# Nanobody variants against a bacterial CBS domain-containing protein

The site on this bacterial CBS domain-containing protein posed a mixed chemical problem. Exposed hydrophobic side chains lay among acidic and other polar groups, so a binder had to cover the former without stranding the latter away from water.

Target sequence: MLHIRDIMTTRVATVSMDDRLSVIKEIFEQAHFRHLLVLEEEELVGVISDRDLFRAISPYLDSEAEMSRDTETLNRRAHQIMSRHPITIAPQLTVREGVKLMLEKNVSCLPVLENGALVGIISWKDLLRAALDSDAF

Starting nanobody (VHH): QLQLVESGGGLVQPGGSLRLSCEASGFTFSISLVYWYRQAPGKQRELVAFITSSGPTNYADSVKGRFTISRDNAKNTVYLQMNSLRPEDTAIYYCAKYTLENLFVVTYWGKGTPVTVSS

Modelled complex:
């Protein structure tokens, strides 16, 4: 029986809640993460998806129509756009329990906490990879 | 090791101009977002301007129209052109570079370059 710890991604990108969207945009564009975890003094306080970022910034950024008011959207902070109180999972739970939780809560990723400490993240991509390795298709 | 070295500060009369430079070494410049901050004596550090890796810029209201930030990726350098300087622009100017290290955002600061605007 596979558990969350067996398939989770342990290399998780994090930002602080006061980081500006200018920084977050650079991370998403250059490091190809789909989600960033938001910390306050090492405590997980939120999640930002690349979709959350793109909804929050001007669509005219990096275009010929760009004006200074468009770059002002980059001064917003992580805590102003993050999803608060993220749904999390423990690493000892089974992959089946993880799938049920993601479907029930309608979330695309689950931060993995062990004794209050962030130890990983699990996404649909991790679940699909595990399914392929088990020949479930 | 990443190092940031500011230069170009000095003493200038009100209405004058200075061009500050921030040269980065020990790391590729092209992935970086660069900020200019300043700190006047007895004041908190404040954002002056930033420039993204793709070029978009932003300015504090107090410097809009007077200051211009730009970058030269070939030289790993960011510039701050300061025109129409006022006594309230007197401060130590710092550049800051954000990087992603071990999946954490880390900020590197230069040692600062002093600017004094006075008669």
């Amino acid at each position: 029986m596979l558990h969350i710890r067996d398939i989770m991604t342990t290399r998780v990108a994090t930002v602080s809640m006061d980081d500006r969207l200018s920084v977050i945009k650079e991370i998403f564009e250059q490091a190809h993460f789909r989600h960033l975890l938001v910390l306050e003094e090492e405590e997980l306080v939120g999640v930002i998806s690349d979709r959350d970022l793109f909804r929050a910034i001007s669509p005219y950024l990096d275009s010929e129509a760009e004006m200074s008011r468009d770059t002002e959207t980059l001064n917003r902070r992580a805590h102003q756009i993050m999803s608060r109180h993220p749904i999390t999972i423990a690493p000892q739970l089974t992959v089946r329990e993880g799938v049920k939780l993601m479907l029930e809560k309608n979330v695309s990723c689950l931060p993995v906490l062990e004794n209050g400490a962030l130890v990983g993240i699990i996404s649909w991509k991790d679940l699909l990879r595990a399914a392929l390795d088990s020949d479930a298709f | 090791q990443l190092q940031l070295v500011e230069s170009g500060g000095g003493l200038v009369q009100p209405g004058g101009s200075l061009r500050l430079s921030c040269e980065a070494s020990g790391f590729t410049f092209s992935i970086s977002l660069v900020y200019w901050y300043r700190q006047a004596p007895g004041k908190q550090r404040e954002l002056v301007a930033f420039i993204t890796s793709s070029g978009p810029t932003n300015y504090a209201d107090s410097v809009k129209g007077r200051f211009t930030i730009s970058r030269d990726n070939a030289k790993n350098t960011v510039y701050l052109q300061m025109n129409s300087l006022r006594p309230e622009d007197t401060a130590i100017y710092y550049c800051a570079k954000y990087t992603l290290e071990n999946l954490f955002v880390v900020t590197y600061w230069g040692k600062g370059t002093p600017v004094t605007v006075s008669s």

Structures and effects on binding were all computed from predicted complexes, and none was measured. Numbering is sequential along each chain and follows no antibody scheme. Each nanobody mutant was compared with the template, meaning the best design up to that point.

## CDR2 and CDR1 against the target helices

Phe50Asn replaced a CDR2 ring that rested against target Ser22 and Leu74. The mutant was a poorer predicted binder and was set aside. Its position on the target could not be modelled reliably, but a small polar amide probably covered the leucine less well than the ring had.

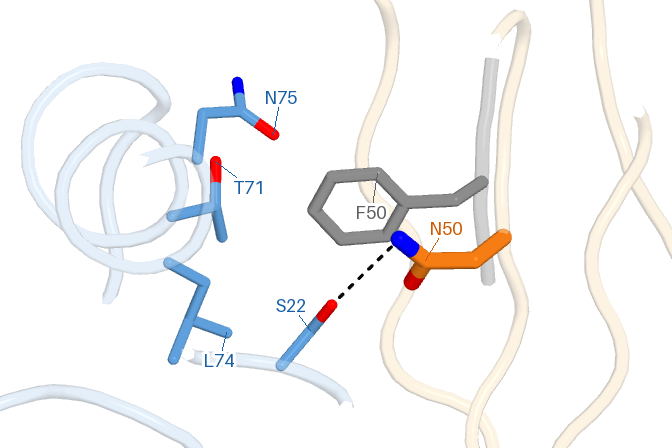
Phe50Asn, with the old side chain in gray, the new one in orange and target Ser22, Thr71, Leu74 and Asn75 in blue. In every panel, a dashed line is a polar contact in that particular model; the discussion ignores those that don't recur across predictions.

Pro56Gln/Thr57Arg altered two CDR2 neighbours: the proline touched target Glu66, and the threonine backbone hydrogen-bonded to target Thr71. The pair was predicted to be neutral and was not kept. Gln56 reached target Leu61, Thr71 and Leu74 and hydrogen-bonded to Asp62 and Glu66, while Arg57 preserved the backbone bond. Why the added contacts brought no gain was unclear.

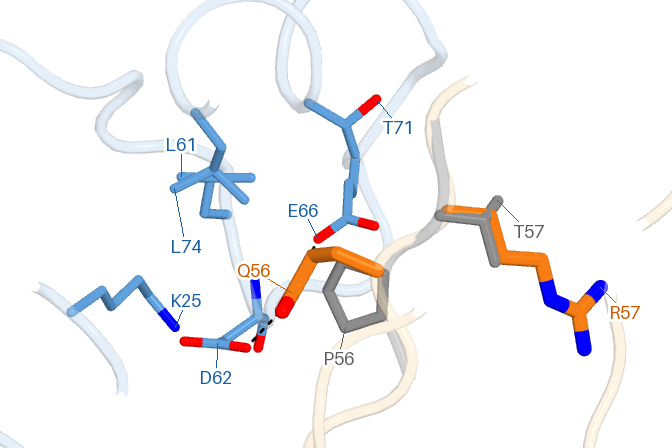
Pro56Gln/Thr57Arg, with target Leu61, Asp62, Glu66, Thr71 and Leu74.

Leu33Val shortened a CDR1 side chain that lay against target Ser22 and Val23. Predicted affinity rose sharply, and this mutant became the template. Val33 contacted target Glu26 and made a backbone hydrogen bond to it, while CDR3 gained contacts with target Ala13 and Val15. The compact side chain may have let the nanobody settle closer, outweighing a lost hydrogen bond between its Asn58 and target Asn75.

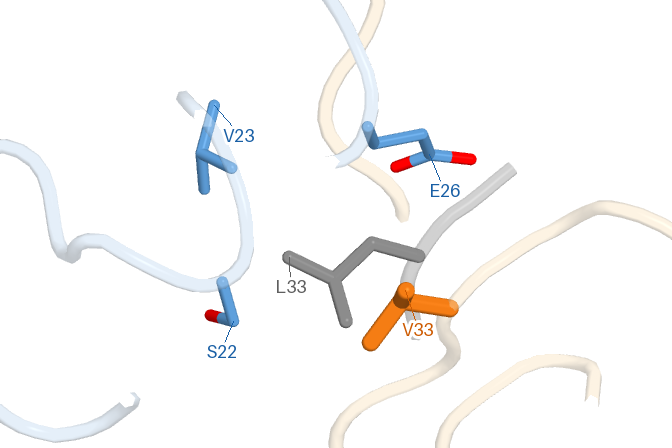
Leu33Val beside target Ser22, Val23 and Glu26.

Tyr35Phe removed the hydroxyl from a CDR1 residue that hydrogen-bonded to target Ser22. The change was predicted to be strongly deleterious and was dropped. No dependable complex emerged, but because the ring was retained, loss of the hydrogen bond was the likeliest cause.

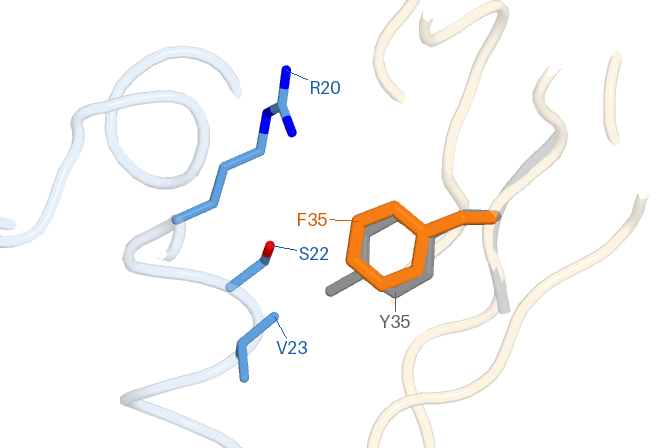
Tyr35Phe with target Arg20, Ser22 and Val23.

Val33Lys put a long, cationic side chain where valine had met target Glu26. Predicted affinity fell steeply, so valine stayed. The binding geometry was uncertain. Although lysine can pair with glutamate, this result and the ranking of leucine both suggested limited room here.

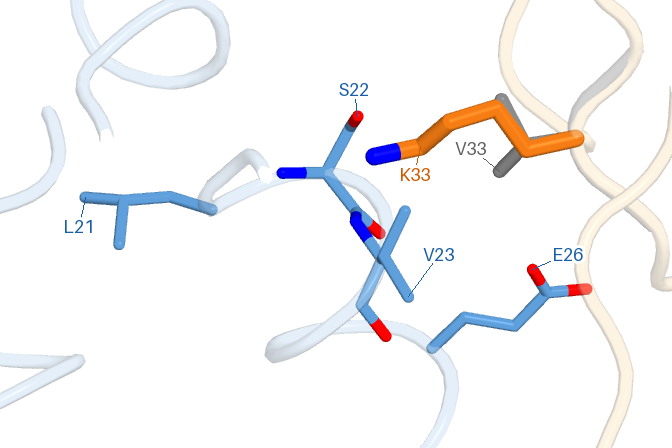
Val33Lys laid onto the template's pose, near target Leu21, Ser22, Val23 and Glu26.

## CDR3 and the acidic target loops

Tyr98Gly/Leu103Lys changed two CDR3 residues. Tyr98 had covered target Val23, while Leu103 had nestled among target Arg11, Val12, Ala13 and Phe33 and paired backbone to backbone with Thr14. The mutant was a far poorer predicted binder and was discarded. It could not be placed with confidence. Removing the ring, charging a largely nonpolar contact, or both could have been responsible.

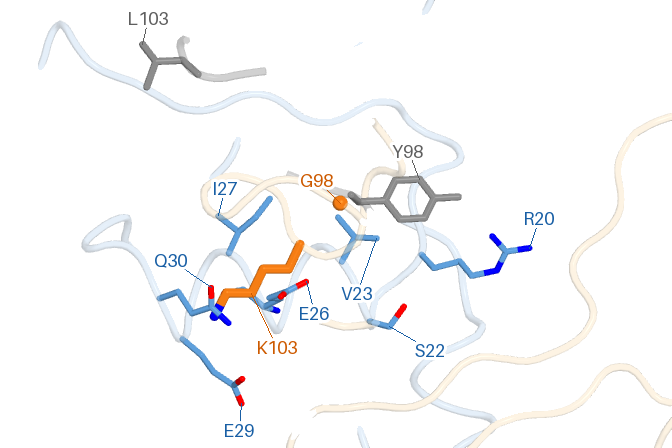
Tyr98Gly/Leu103Lys superimposed on the template's pose, with target residues including Ser22, Val23, Glu26 and Ile27.

Pro56Ser exchanged the CDR2 proline beside target Glu66 for a small polar residue. Predicted affinity increased, and the change was carried forward. Ser56 hydrogen-bonded to Glu66. Glutamine had done so too, without benefit when combined with Arg57, so serine's small size may also have mattered.

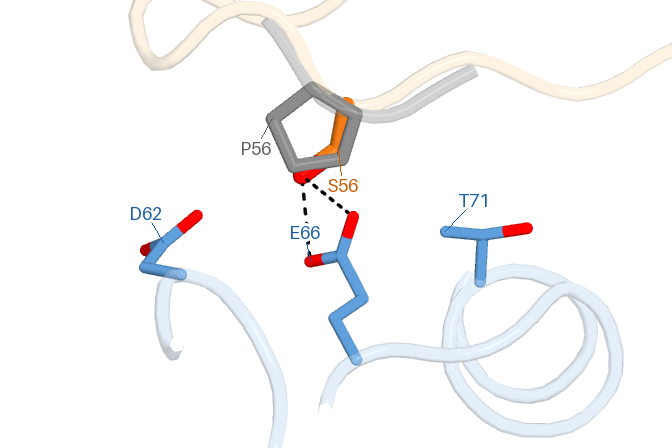
Pro56Ser among target Asp62, Glu66 and Thr71.

Ser54Arg/Phe104Arg replaced a CDR2 serine hydrogen-bonded to target Asp62 and a CDR3 ring lying on target Thr14. The pair was predicted to be beneficial, and both changes entered the template. Arg54 rested against Asp62, whereas Arg104 hydrogen-bonded to Thr14 and formed a salt bridge with target Glu42. Binder Val105 also gained contact with target Asp19. Positive charge plausibly suited these acidic loops, although neither arginine was tested alone.

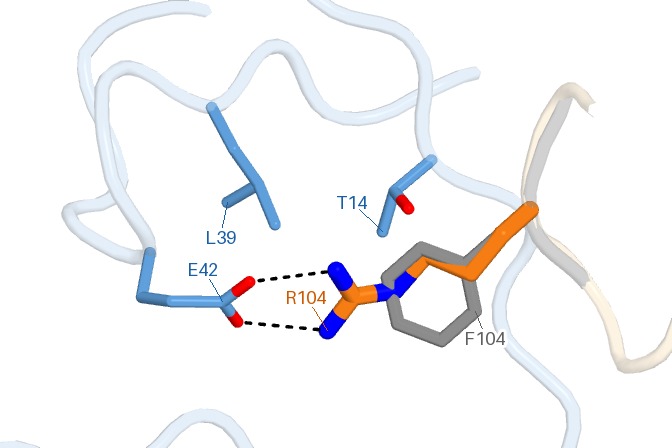
Phe104Arg with target Thr14, Leu39 and Glu42.

## CDR1 side chains and the CDR2 backbone

In Ile31Tyr/Tyr35Asn, the outgoing isoleucine had touched target Gln30 and bonded to it through the backbone, and the outgoing tyrosine had hydrogen-bonded to target Ser22. Predicted affinity decreased, and neither change was retained. Tyr31 only grazed target Glu26 and Gln30, Asn35 found no lasting partner, and binder Lys97 lost its salt bridge to Glu26. Asparagine was probably too short to reach Ser22, but the two effects could not be separated.

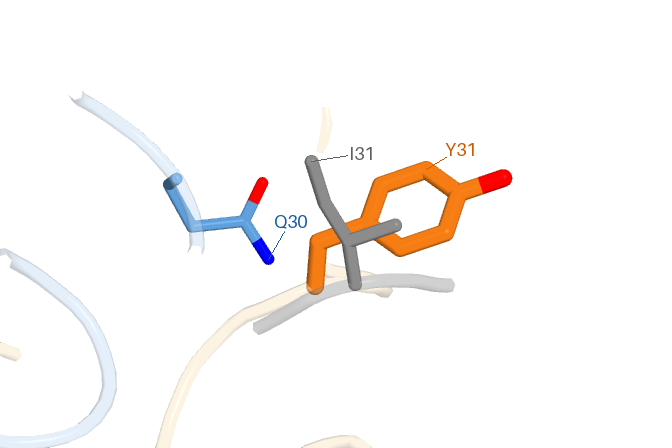
Ile31Tyr next to target Gln30.

Thr57His changed the CDR2 residue whose backbone bonded to target Thr71. Predicted affinity was essentially unchanged, and threonine remained. His57 made the same bond, which presumably depended little on the side chain.

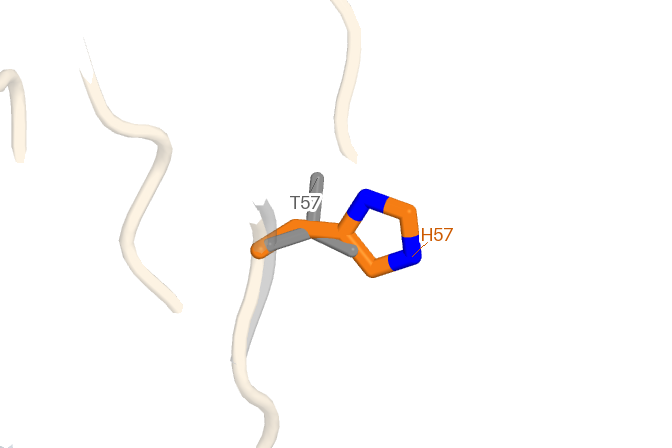
Thr57His, with no target residue near enough to be drawn.

Thr57Pro placed a conformationally restricted residue at that same contact with target Thr71. It was predicted to be neutral and was not adopted. Pro57 kept the backbone bond and touched target Ser68, while hydrogen bonds elsewhere were both gained and lost. Since proline has no amide hydrogen, the bond probably used the carbonyl oxygen.

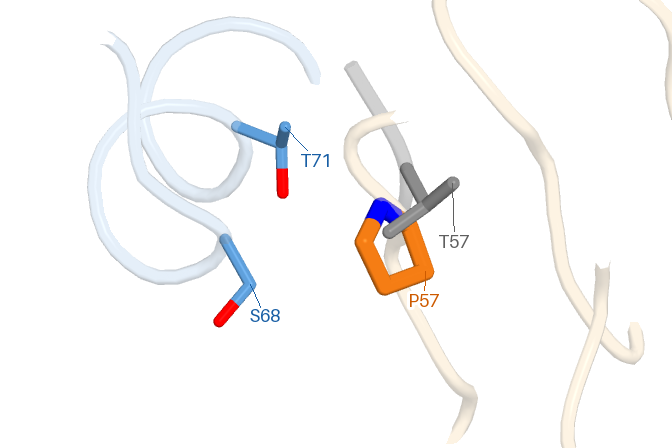
Thr57Pro beside target Ser68 and Thr71.

## The surface around target Val23 and Glu26

Tyr98Gly/Leu103Ser removed the ring over target Val23 and put a small hydroxyl-bearing residue where leucine had contacted target Arg11, Val12, Ala13, Thr14 and Phe33. Predicted affinity fell greatly, and the template stood. Modelling gave no trustworthy arrangement. Lost nonpolar packing was a reasonable explanation, but both Leu103 mutants also carried Gly98, so neither position could be blamed alone.

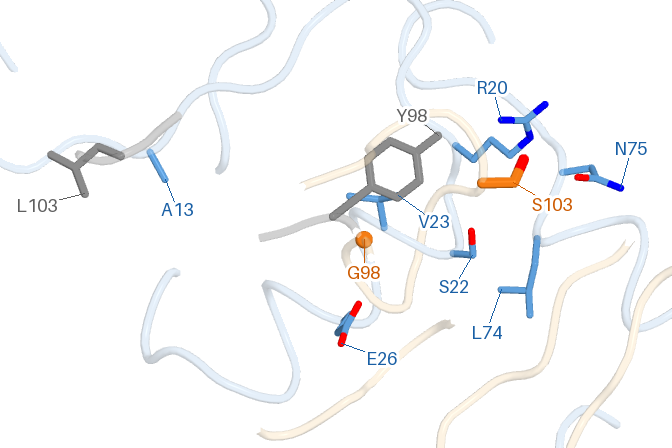
Tyr98Gly/Leu103Ser laid onto the template's pose, with target residues including Ala13, Ser22, Val23 and Glu26.

Lys97His replaced the CDR3 lysine that formed a salt bridge with target Glu26. This was a poorer predicted binder and was not pursued. His97 made no consistent target contact, and binder Val33 lost its backbone bond to Glu26. Histidine, shorter and mostly uncharged, probably could not sustain the ion pair.

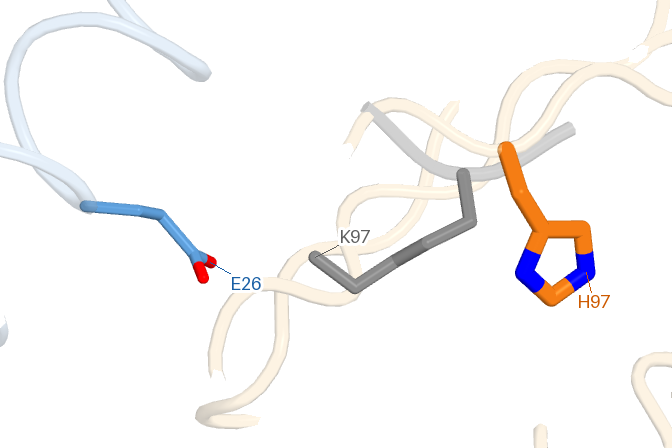
Lys97His and target Glu26.

Val33Lys was then made in the current template, where valine still contacted target Glu26. It was again predicted to be strongly deleterious and was rejected. The complex remained ill-defined, suggesting that the intervening changes had made no extra room for a long side chain.

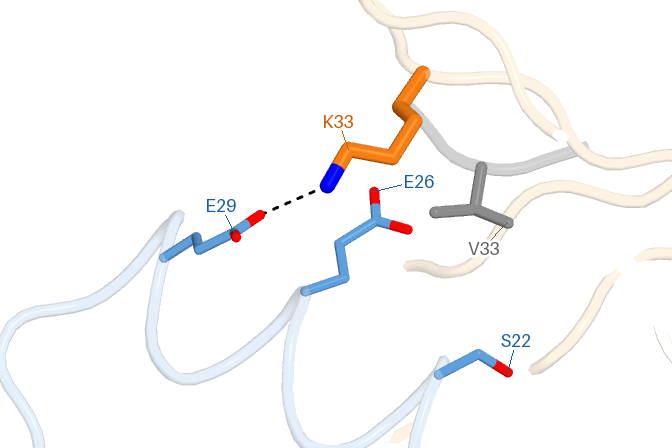
Val33Lys with target Ser22, Glu26 and Glu29.

Val105Lys introduced a charge at a CDR3 position that packed against target Val15, Asp19 and Val23. A large decrease in predicted affinity followed, and valine was retained. Lys105 formed a salt bridge with Asp19 but no longer touched either target valine, and binder Leu100 lost contact with target Phe33. The ion pair apparently did not repay the lost hydrophobic packing.

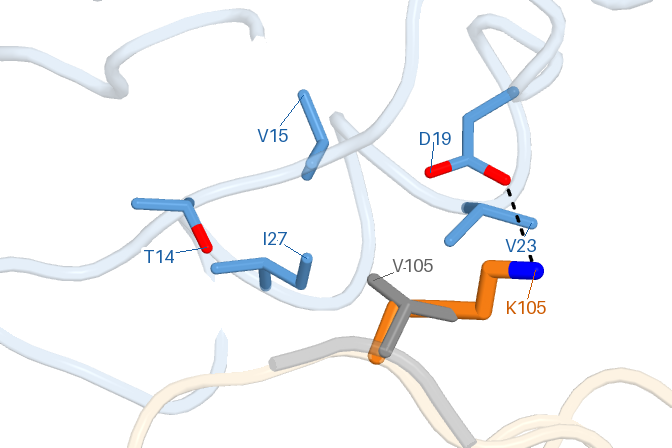
Val105Lys among target Thr14, Val15, Asp19, Val23 and Ile27.

Lys97Arg substituted a different cation at the salt bridge to target Glu26. Predicted affinity fell, leaving the template as it was. Arg97 did not engage the target steadily, and binder Ile31 shifted from target Gln30 toward Val23, Glu26 and Ile27. Together with the histidine result, this suggested that lysine's shape mattered as well as its charge.

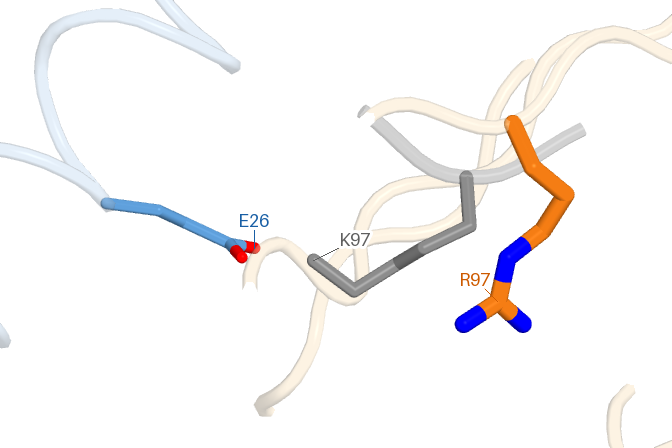
Lys97Arg and target Glu26.

## The whole interface

The highest-ranked design, Leu33Val/Ser54Arg/Pro56Ser/Phe104Arg, was a far better predicted binder than the starting nanobody, and its interface was modelled with confidence.

Final sequence: QLQLVESGGGLVQPGGSLRLSCEASGFTFSISVVYWYRQAPGKQRELVAFITSRGSTNYADSVKGRFTISRDNAKNTVYLQMNSLRPEDTAIYYCAKYTLENLRVVTYWGKGTPVTVSS

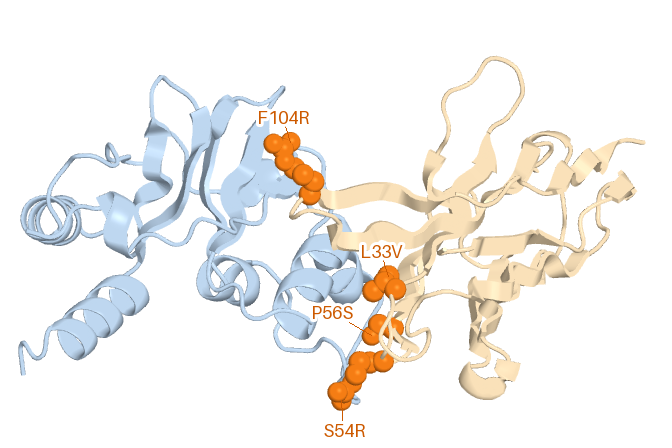
The final complex, with the target in pale blue, the nanobody in pale orange and the side chains that differ from the start as orange spheres.

Against the target helix bearing Ser22, Val23 and Glu26, the predictions favored a compact valine at binder position 33, a hydrogen-bonding tyrosine at 35, phenylalanine at 50 and lysine at 97. They also favored nonpolar coverage by CDR3, through Val105 and the jointly tested Tyr98 and Leu103. Near the acidic target loops, they preferred a small hydrogen-bond donor at 56 and, as a pair, arginines at 54 and 104. Position 57 made its contact through the backbone and tolerated varied side chains.

The predictions argued against long side chains at 33, loss of the hydroxyl at 35, a small polar residue at 50 and even a conservative replacement of Lys97. Added positive charge was favored beside target Asp62 and Glu42, but not where it displaced a closely packed valine, even with a carboxylate nearby.